# Substitutions in an antibody Fv directed at flavin reductase

The target is flavin reductase from Actinoplanes: MTDPLAAGAAHQPDPATYACLACTLPWPCTPARDYLVASTPDRVQLAMRMWDELEKVAGLDGQHPADLFDRFLRWMR

The starting Fv, numbered sequentially along each chain: VH: QITLKESGPTLVKPTQTLTLTCTVSGFDLTKSFIHWIRQPPGKALEWLGVIRTRGKKFYNAAFMSRLTITKDNSKNQVVLTMNNMDPVDTATYYCARLDVLVVEFAYWGQGTLVTVSS VL: DIQMTQSPSSLSASVGDRVTITCKASQDISDVLAWYQQKPGKAPKLLIYDATSRYTGVPDRFSGSGYGTDFTFTISSLQPEDIATYFCQQMKYDPFTFGQGTKLEIK

The predicted pose of the binder on its target:
């Protein structure tokens, strides 16, 4: 089993596209999600972090509220 | 304590512009999304749109030609403007906020009935 | 837009009865469905989120089930204070849409 802190550390978002720098999938990708959970044990703190990240993407064309909620928020459940 | 309250005129003539104000307290408006939702008498609720933390808006396509949502963070106010009102726009208008953990409408204003009469 | 169709439109039941209301989505919405209670002249009150989870403070007699397109809301033992209109809402796709409601009355 790979340590999620070690495996996920490289999975950071490209600030211009919000694609993952390591795997090119939309951030947060699965390794990034594992990293976020492992590094942010307080659920409220993680939720507020994800709302902030969502806002960075929300200005892009084609970014609908429902899609943003699924991508950034609903995976934490 | 989280609260939202709608205020504005209760009677509007056809073709006029409706302006409603949602005044919020108990949370940081600069970090919250505020939604507008209406309910025609005896009918299903209709989602109108949302204004986001940085002021970006997303509107229901059915209303977007007539709808503007703005906010003034210093006054804790979000303002709905709807042009060219028609009797079918008679409804109770709500502002609402999501609970950040469950991502559903947990916080609603009391609502304000707006009647559009000929 | 996703159509949310509820059955029945209205319902009469006795105190203590099990009440079941259904909601059907016109497309697969996974579990991104909420149930609300609305009493006359009041704002909706969130009861169930994620199709099956009770919101904070909601009594155990309220429950939800389903996934995809077919959803069920249940009151296990109806109480006098449960007289209201109940409706579902999806948040999987924009615009967010609501069921037309089921008016629940006591016999």
């Amino acid at each position: 089993m790979t340590d999620p802190l070690a495996a996920g550390a490289a999975h950071q978002p490209d600030p211009a596209t919000y694609a993952c720098l390591a795997c090119t999938l939309p951030w947060p990708c699965t390794p990034a999600r594992d990293y976020l959970v492992a590094s942010t044990p307080d659920r409220v703190q993680l939720a507020m972090r994800m709302w902030d990240e969502l806002e960075k993407v929300a200005g892009l064309d084609g970014q609908h509220p429902a899609d943003l909620f699924d991508r950034f928020l609903r995976w934490m459940r | 304590q989280i609260t939202l309250k709608e205020s504005g005129p209760t009677l509007v003539k056809p073709t006029q512009t409706l302006t409603l104000t949602c005044t919020v307290s108990g949370f940081d408006l600069t970090k919250s999304f505020i939604h507008w939702i209406r309910q025609p008498p005896g009918k299903a609720l209709e989602w109108l749109g949302v204004i986001r933390t940085r002021g970006k808006k997303f509107y229901n396509a059915a209303f977007m030609s007539r709808l503007t949502i703005t906010k003034d963070n210093s006054k804790n106010q979000v303002v709905l403007t709807m042009n060219n009102m028609d009797p079918v726009d008679t409804a109770t208008y709500y502002c609402a906020r999501l609970d950040v953990l469950v991502v559903e409408f947990a916080y609603w204003g009391q609502g304000t009935l707006v009647t559009v009469s000929s | 837009d996703i159509q949310m169709t509820q059955s029945p439109s209205s319902l009469s039941a006795s105190v203590g009865d099990r009440v079941t209301i259904t909601c059907k989505a016109s497309q697969d919405i996974s579990d991104v469905l909420a149930w609300y209670q609305q009493k006359p002249g009041k704002a909706p009150k969130l009861l169930i989120y994620d199709a099956t989870s009770r919101y904070t403070g909601v009594p155990d007699r309220f429950s939800g089930s389903g996934y995809g397109t077919d959803f069920t809301f249940t009151i296990s033992s109806l109480q006098p204070e449960d007289i209201a209109t109940y409706f579902c809402q999806q948040m999987k796709y924009d615009p967010f849409t609501f069921g037309q409601g089921t008016k629940l009355e006591i016999k």

All structures and effects on binding are computed predictions, not measurements.

(1) Light-chain Asp94 in CDR-L3 lies against target His64, Pro65 and Ala66 and hydrogen-bonds to the Ala66 backbone. Consider D94I, which greatly worsens predicted binding relative to the starting design, the first incumbent. No reliable pose emerges. An isoleucine side chain cannot accept the hydrogen bond, which probably helps anchor this loop.

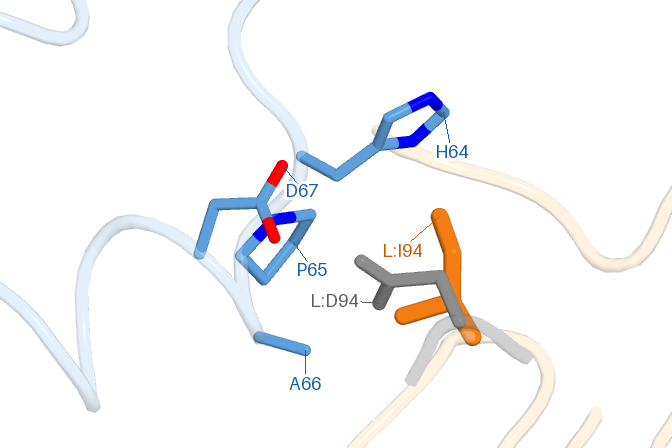
Light-chain D94I near target His64, Pro65, Ala66 and Asp67, with the old side chain gray, the new one orange and target residues blue. Here and below, any dashes link polar atoms that lie close in one sampled model; some don't hold up in repeat predictions, and the text doesn't count them.

(2) Heavy-chain V102G, at a CDR-H3 valine that only grazes target Arg74, is paired with light-chain D94I, at the aspartate bonded to target Ala66. Predicted binding is sharply diminished, and the pose is uncertain. D94I alone does similar damage, so the glycine's effect is unknown.

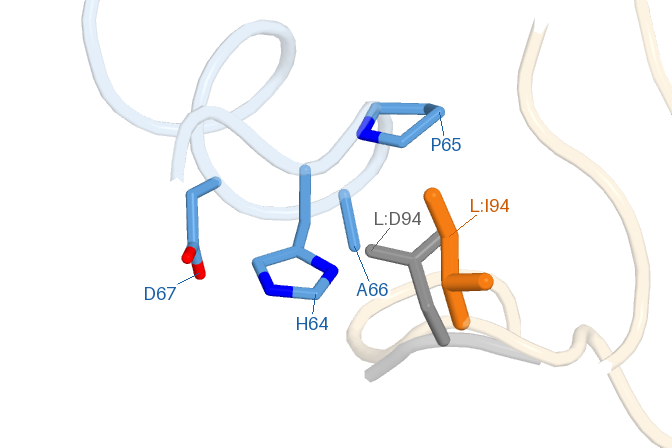
Light-chain D94I, overlaid on the earlier pose, near target His64 through Asp67.

(3) Light-chain V32E replaces a CDR-L1 valine resting on target Arg74. This candidate roughly matches the incumbent in modelled binding and is not kept. Light-chain Glu32, Asp31 and Asp50 all gain salt bridges to Arg74, while heavy-chain Val103 loses contact with it. That loss and repulsion between Glu32 and target Asp70 may cancel the gains.

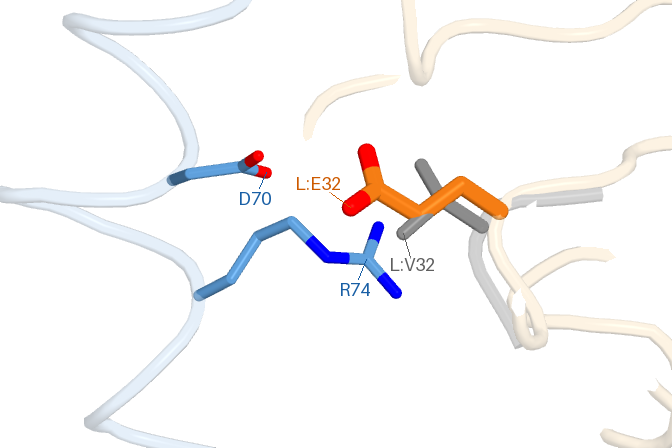
Light-chain V32E with target Asp70 and Arg74.

(4) Heavy-chain Val103 contacts target Phe69, Leu73 and Arg74, and light-chain Met91 also meets Phe69. Consider heavy-chain V103R/light-chain M91A, which is expected to weaken binding greatly. The Fv cannot be placed reliably. A positive charge near Arg74 and reduced packing around Phe69 are both plausible causes.

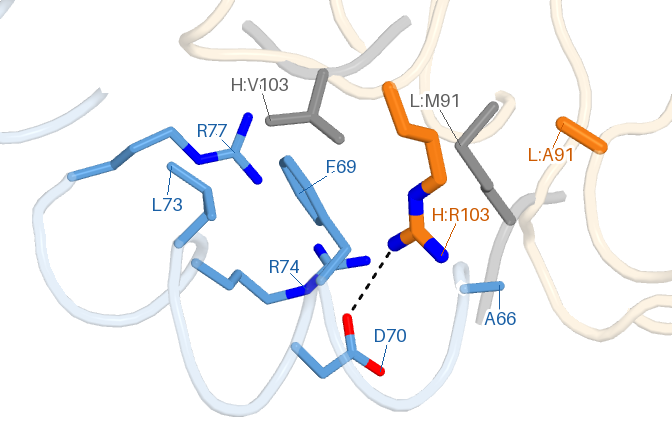
Heavy-chain V103R/light-chain M91A around target Phe69, Leu73 and Arg74.

(5) Heavy-chain F58Q/light-chain V32Q replaces a CDR-H2 ring lying on target His64 and Pro65, and the valine beside target Arg74. Computed binding falls steeply, with no dependable pose. Losing the ring against the proline may be costly, although neither substitution is tested alone.

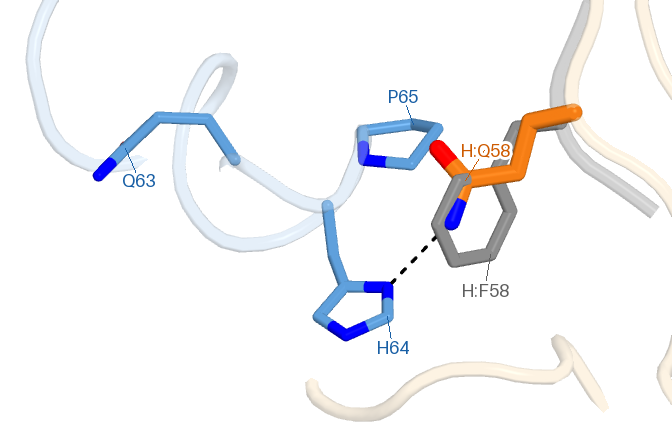
Heavy-chain F58Q with target Gln63, His64 and Pro65.

(6) Heavy-chain F58I/V103Q alters the ring on target His64 and Pro65 and the valine on target Phe69, Leu73 and Arg74. The candidate is predicted to underperform the incumbent by a wide margin. Its placement is unresolved, but poorer nonpolar packing at either site could be responsible.

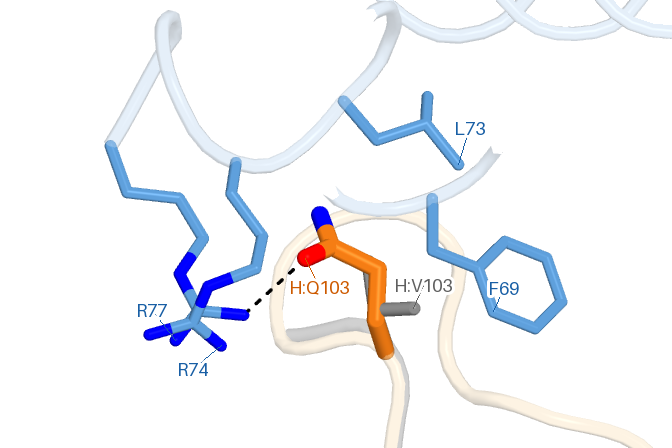
Heavy-chain V103Q with target Phe69, Leu73, Arg74 and Arg77.

(7) Consider heavy-chain V103Y, which enlarges the same valine facing target Phe69, Leu73 and Arg74. It worsens predicted binding. Tyrosine retains Leu73 and Arg74 but leaves Phe69, and heavy-chain Val100 loses its backbone hydrogen bond to target Trp51. The ring seems too bulky for the loop to seat as before.

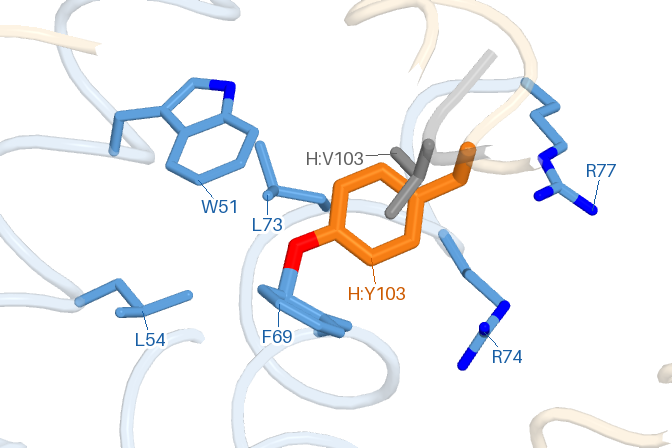
Heavy-chain V103Y among target Trp51, Phe69, Leu73 and Arg74.

(8) Light-chain K92Y/D94W replaces a lysine salt-bridged to target Asp70 and the aspartate bonded to target Ala66. Modelled binding is severely diminished, and no trustworthy pose results. Aromatic bulk apparently cannot stand in for this pair of polar CDR-L3 contacts.

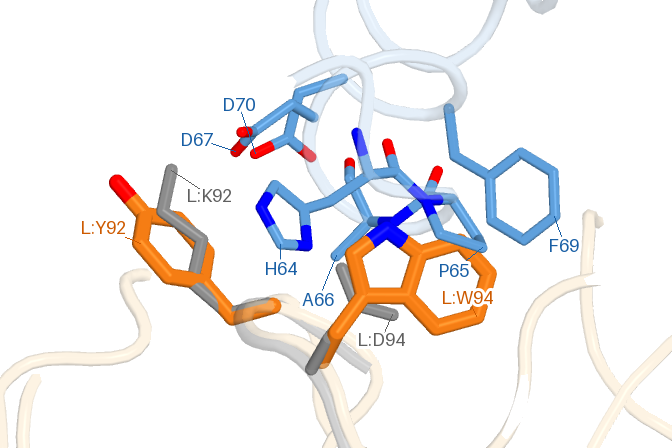
Light-chain K92Y/D94W, overlaid on the earlier pose, near target His64, Pro65, Ala66 and Asp70.

(9) Heavy-chain L101M/light-chain D94Y changes the leucine touching target Val44 and the aspartate beside target His64, Pro65 and Ala66. This candidate trails the incumbent in predicted binding and has no well-defined pose. Loss of the aspartate's hydrogen bond would fit the other substitutions there, but methionine's share cannot be separated.

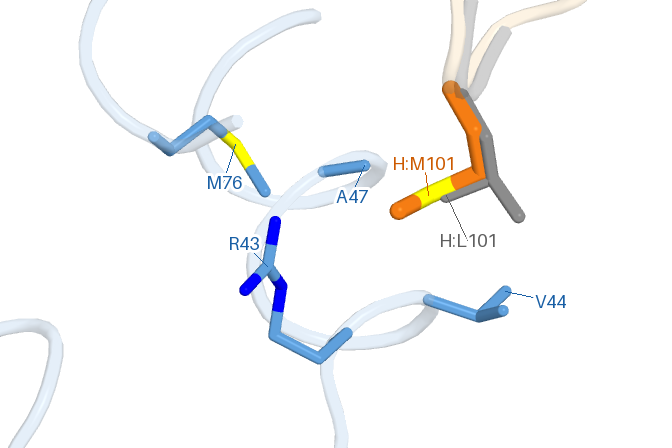
Heavy-chain L101M with target Arg43, Val44, Ala47 and Met76.

(10) Heavy-chain Val100 contacts target Trp51 and bonds to it through the backbone, while heavy-chain Glu104 scarcely reaches target Arg74. Consider V100Q/E104Y, which greatly improves predicted binding and becomes the incumbent. Gln100 preserves both Trp51 interactions, and Tyr104 lies against Arg74. Aromatic rings pair well with arginine's flat charged group, but either substitution could supply the gain.

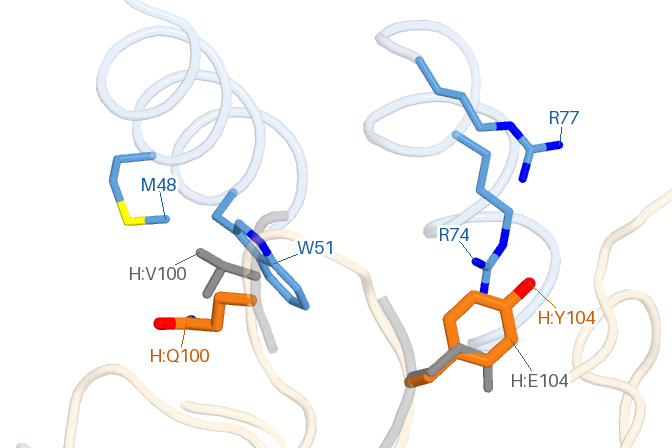
Heavy-chain V100Q/E104Y with target Met48, Trp51, Arg74 and Arg77.

(11) Heavy-chain V50I extends a CDR-H2 valine in marginal contact with target Pro65. Predicted binding is essentially preserved, and the incumbent stays. Isoleucine only brushes target Pro65 and Phe69, probably too lightly to matter.

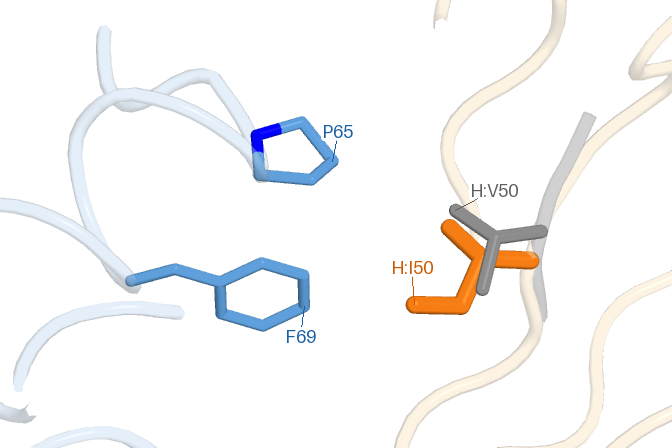
Heavy-chain V50I with target Pro65 and Phe69.

(12) Light-chain Y93I replaces a CDR-L3 tyrosine that skims target Ala66. The candidate about equals the incumbent in computed binding and is set aside. Isoleucine is just as peripheral, which may explain the tolerance. Heavy-chain Arg52 gains a hydrogen bond to the target Ala58 backbone without evident benefit.

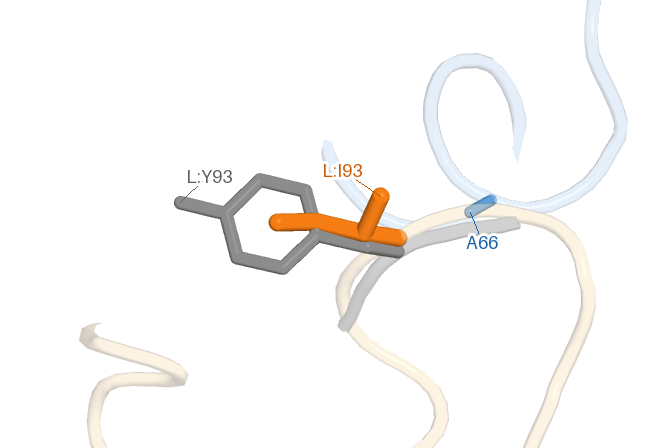
Light-chain Y93I beside target Ala66.

(13) Heavy-chain Phe33 in CDR-H1 covers target Trp51, Leu54, Glu55 and Phe69. Consider F33E, which improves modelled binding and is carried forward. Glutamate keeps only the packing with Trp51 and Phe69 and sits near the like-charged Glu55, while heavy-chain Arg52 loses a hydrogen bond to the target Gln63 backbone. These contacts do not explain the improvement.

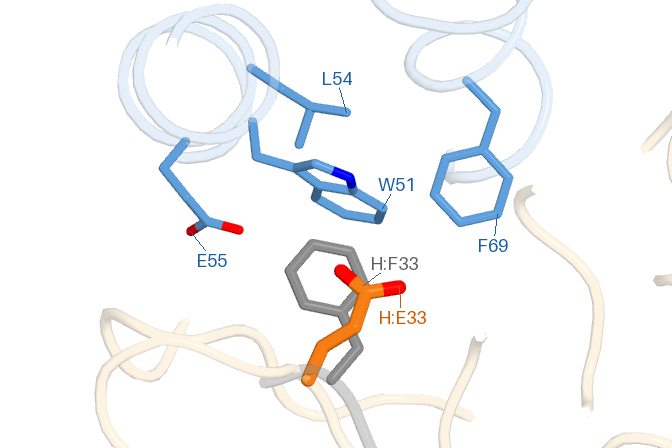
Heavy-chain F33E with target Trp51, Leu54, Glu55 and Phe69.

(14) Heavy-chain F58L/L101R changes the ring now spanning target Gln63, His64 and Pro65, and the leucine on target Val44. Predicted binding is greatly diminished. Leu58 reaches only Pro65, and Arg101 hardly meets Val44. Packing thins at both sites, and either loss could account for the decline.

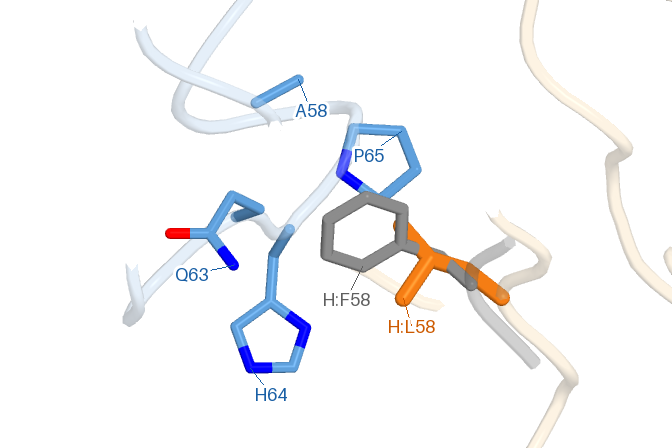
Heavy-chain F58L with target Ala58, Gln63, His64 and Pro65.

(15) Heavy-chain R52F/T53A replaces two CDR-H2 residues touching target Glu55, the threonine also hydrogen-bonding to it. The candidate outperforms the incumbent in predicted binding and succeeds it. Phe52 nestles among target Leu54, Glu55, Ala58, Pro65, Leu68 and Phe69. The backbones of heavy-chain Ala53 and Arg54 bond to Glu55, and heavy-chain Lys56 meets Ala58. Heavy-chain Glu33 is no longer close to Glu55 or Phe69, and heavy-chain Val103 loses contact with target Trp51. Filling a largely nonpolar hollow and easing charge repulsion are plausible explanations, though neither substitution is isolated.

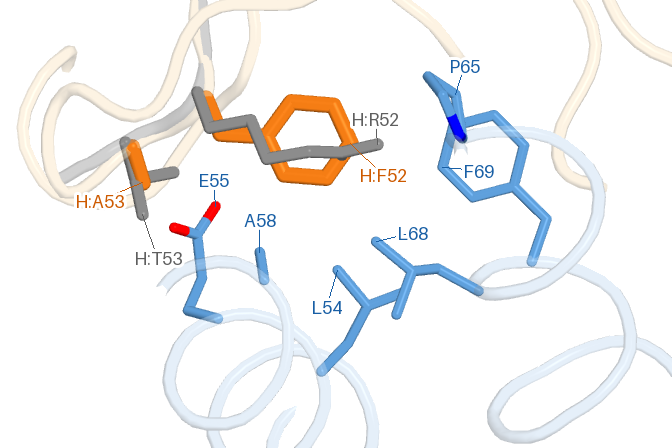
Heavy-chain R52F/T53A among target Leu54, Glu55, Ala58, Pro65, Leu68 and Phe69.

(16) Light-chain Asp50 in CDR-L2 forms a salt bridge with target Arg77, and light-chain Phe96 in CDR-L3 contacts target Pro65, Ala66 and Phe69. Consider D50Y/F96W, which leaves predicted binding about level and is not adopted. Tyr50 lies against target Arg74 and Arg77 and hydrogen-bonds to Arg74. Trp96 keeps the same partners, while heavy-chain Phe52 loses Pro65. The new contacts may simply offset those given up, including the salt bridge.

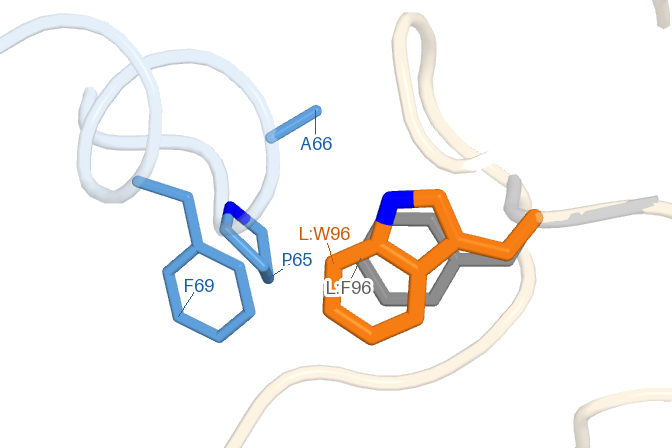
Light-chain F96W with target Pro65, Ala66 and Phe69.

(17) Heavy-chain L101I exchanges the leucine on target Val44 for its isomer. Computed binding is largely preserved, and leucine is retained. Isoleucine also contacts Val44, suggesting that either branching pattern suits this nonpolar spot.

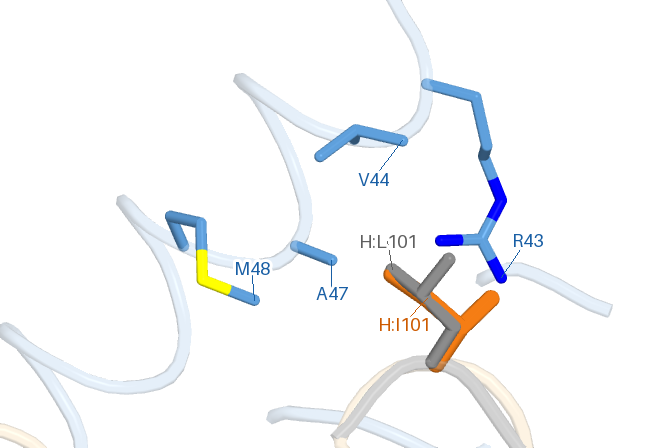
Heavy-chain L101I with target Arg43, Val44, Ala47 and Met48.

(18) Heavy-chain R54K replaces an arginine that lies along target Glu55 and Lys56 and bonds to Glu55 through its backbone. The candidate approximately matches the incumbent in predicted binding and does not displace it. Lysine loses the Lys56 contact but keeps the charge and both Glu55 interactions, which probably matter more.

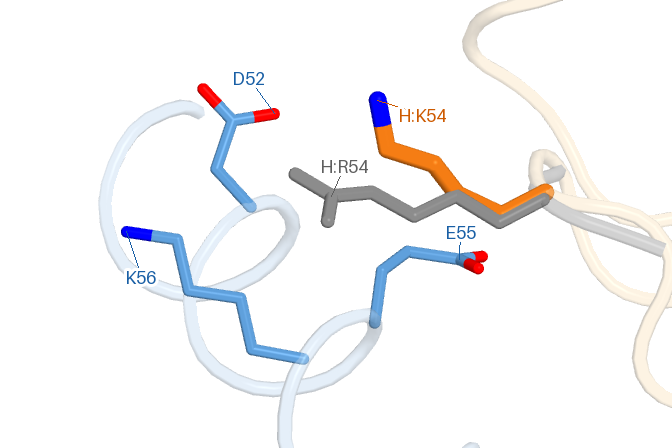
Heavy-chain R54K with target Asp52, Glu55 and Lys56.

The best design is candidate 15, which carries heavy-chain F33E/R52F/T53A/V100Q/E104Y with an unchanged light chain. Its interface is modelled with confidence, and it is predicted to bind far better than the start.

Its sequence is: VH: QITLKESGPTLVKPTQTLTLTCTVSGFDLTKSEIHWIRQPPGKALEWLGVIFARGKKFYNAAFMSRLTITKDNSKNQVVLTMNNMDPVDTATYYCARLDQLVVYFAYWGQGTLVTVSS VL: DIQMTQSPSSLSASVGDRVTITCKASQDISDVLAWYQQKPGKAPKLLIYDATSRYTGVPDRFSGSGYGTDFTFTISSLQPEDIATYFCQQMKYDPFTFGQGTKLEIK

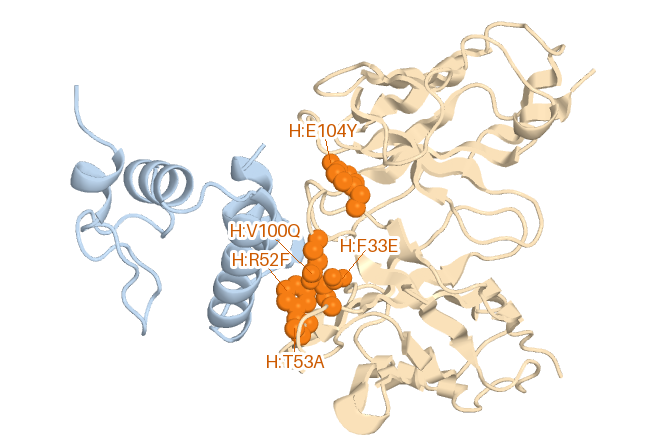
The final complex, with the target pale blue, the binder pale orange and side chains that differ from the start as orange spheres.

The predictions favor a binder that covers the target's nonpolar surface around Trp51, Pro65 and Phe69. On the heavy chain, this means aromatic rings at 52 and 58, a compact nonpolar residue at 103, and leucine or isoleucine at 101 against target Val44. Heavy-chain Leu98 and light-chain Met91 and Phe96 complete the packing around target Phe69. Heavy-chain backbone hydrogen bonds hold target Glu55 from positions 53 and 54, and target Trp51 from position 100. Heavy-chain Gln100 and Tyr104 are favored as a pair, and heavy-chain Glu33 is favored for reasons that remain unclear.

On the light chain, the favored design keeps Asp94 for the target Ala66 backbone, Lys92 opposite target Asp70, and Asp31 and Asp50 near target Arg77, although extra salt bridges to target Arg74 bring no net predicted gain. The predictions argue most directly against isoleucine at light-chain 94 and tyrosine at heavy-chain 103. Less directly, from paired substitutions, they also disfavor aromatics at light-chain 94, removal of the ring at heavy-chain 58, arginine at heavy-chain 101, and long polar or charged side chains at heavy-chain 103.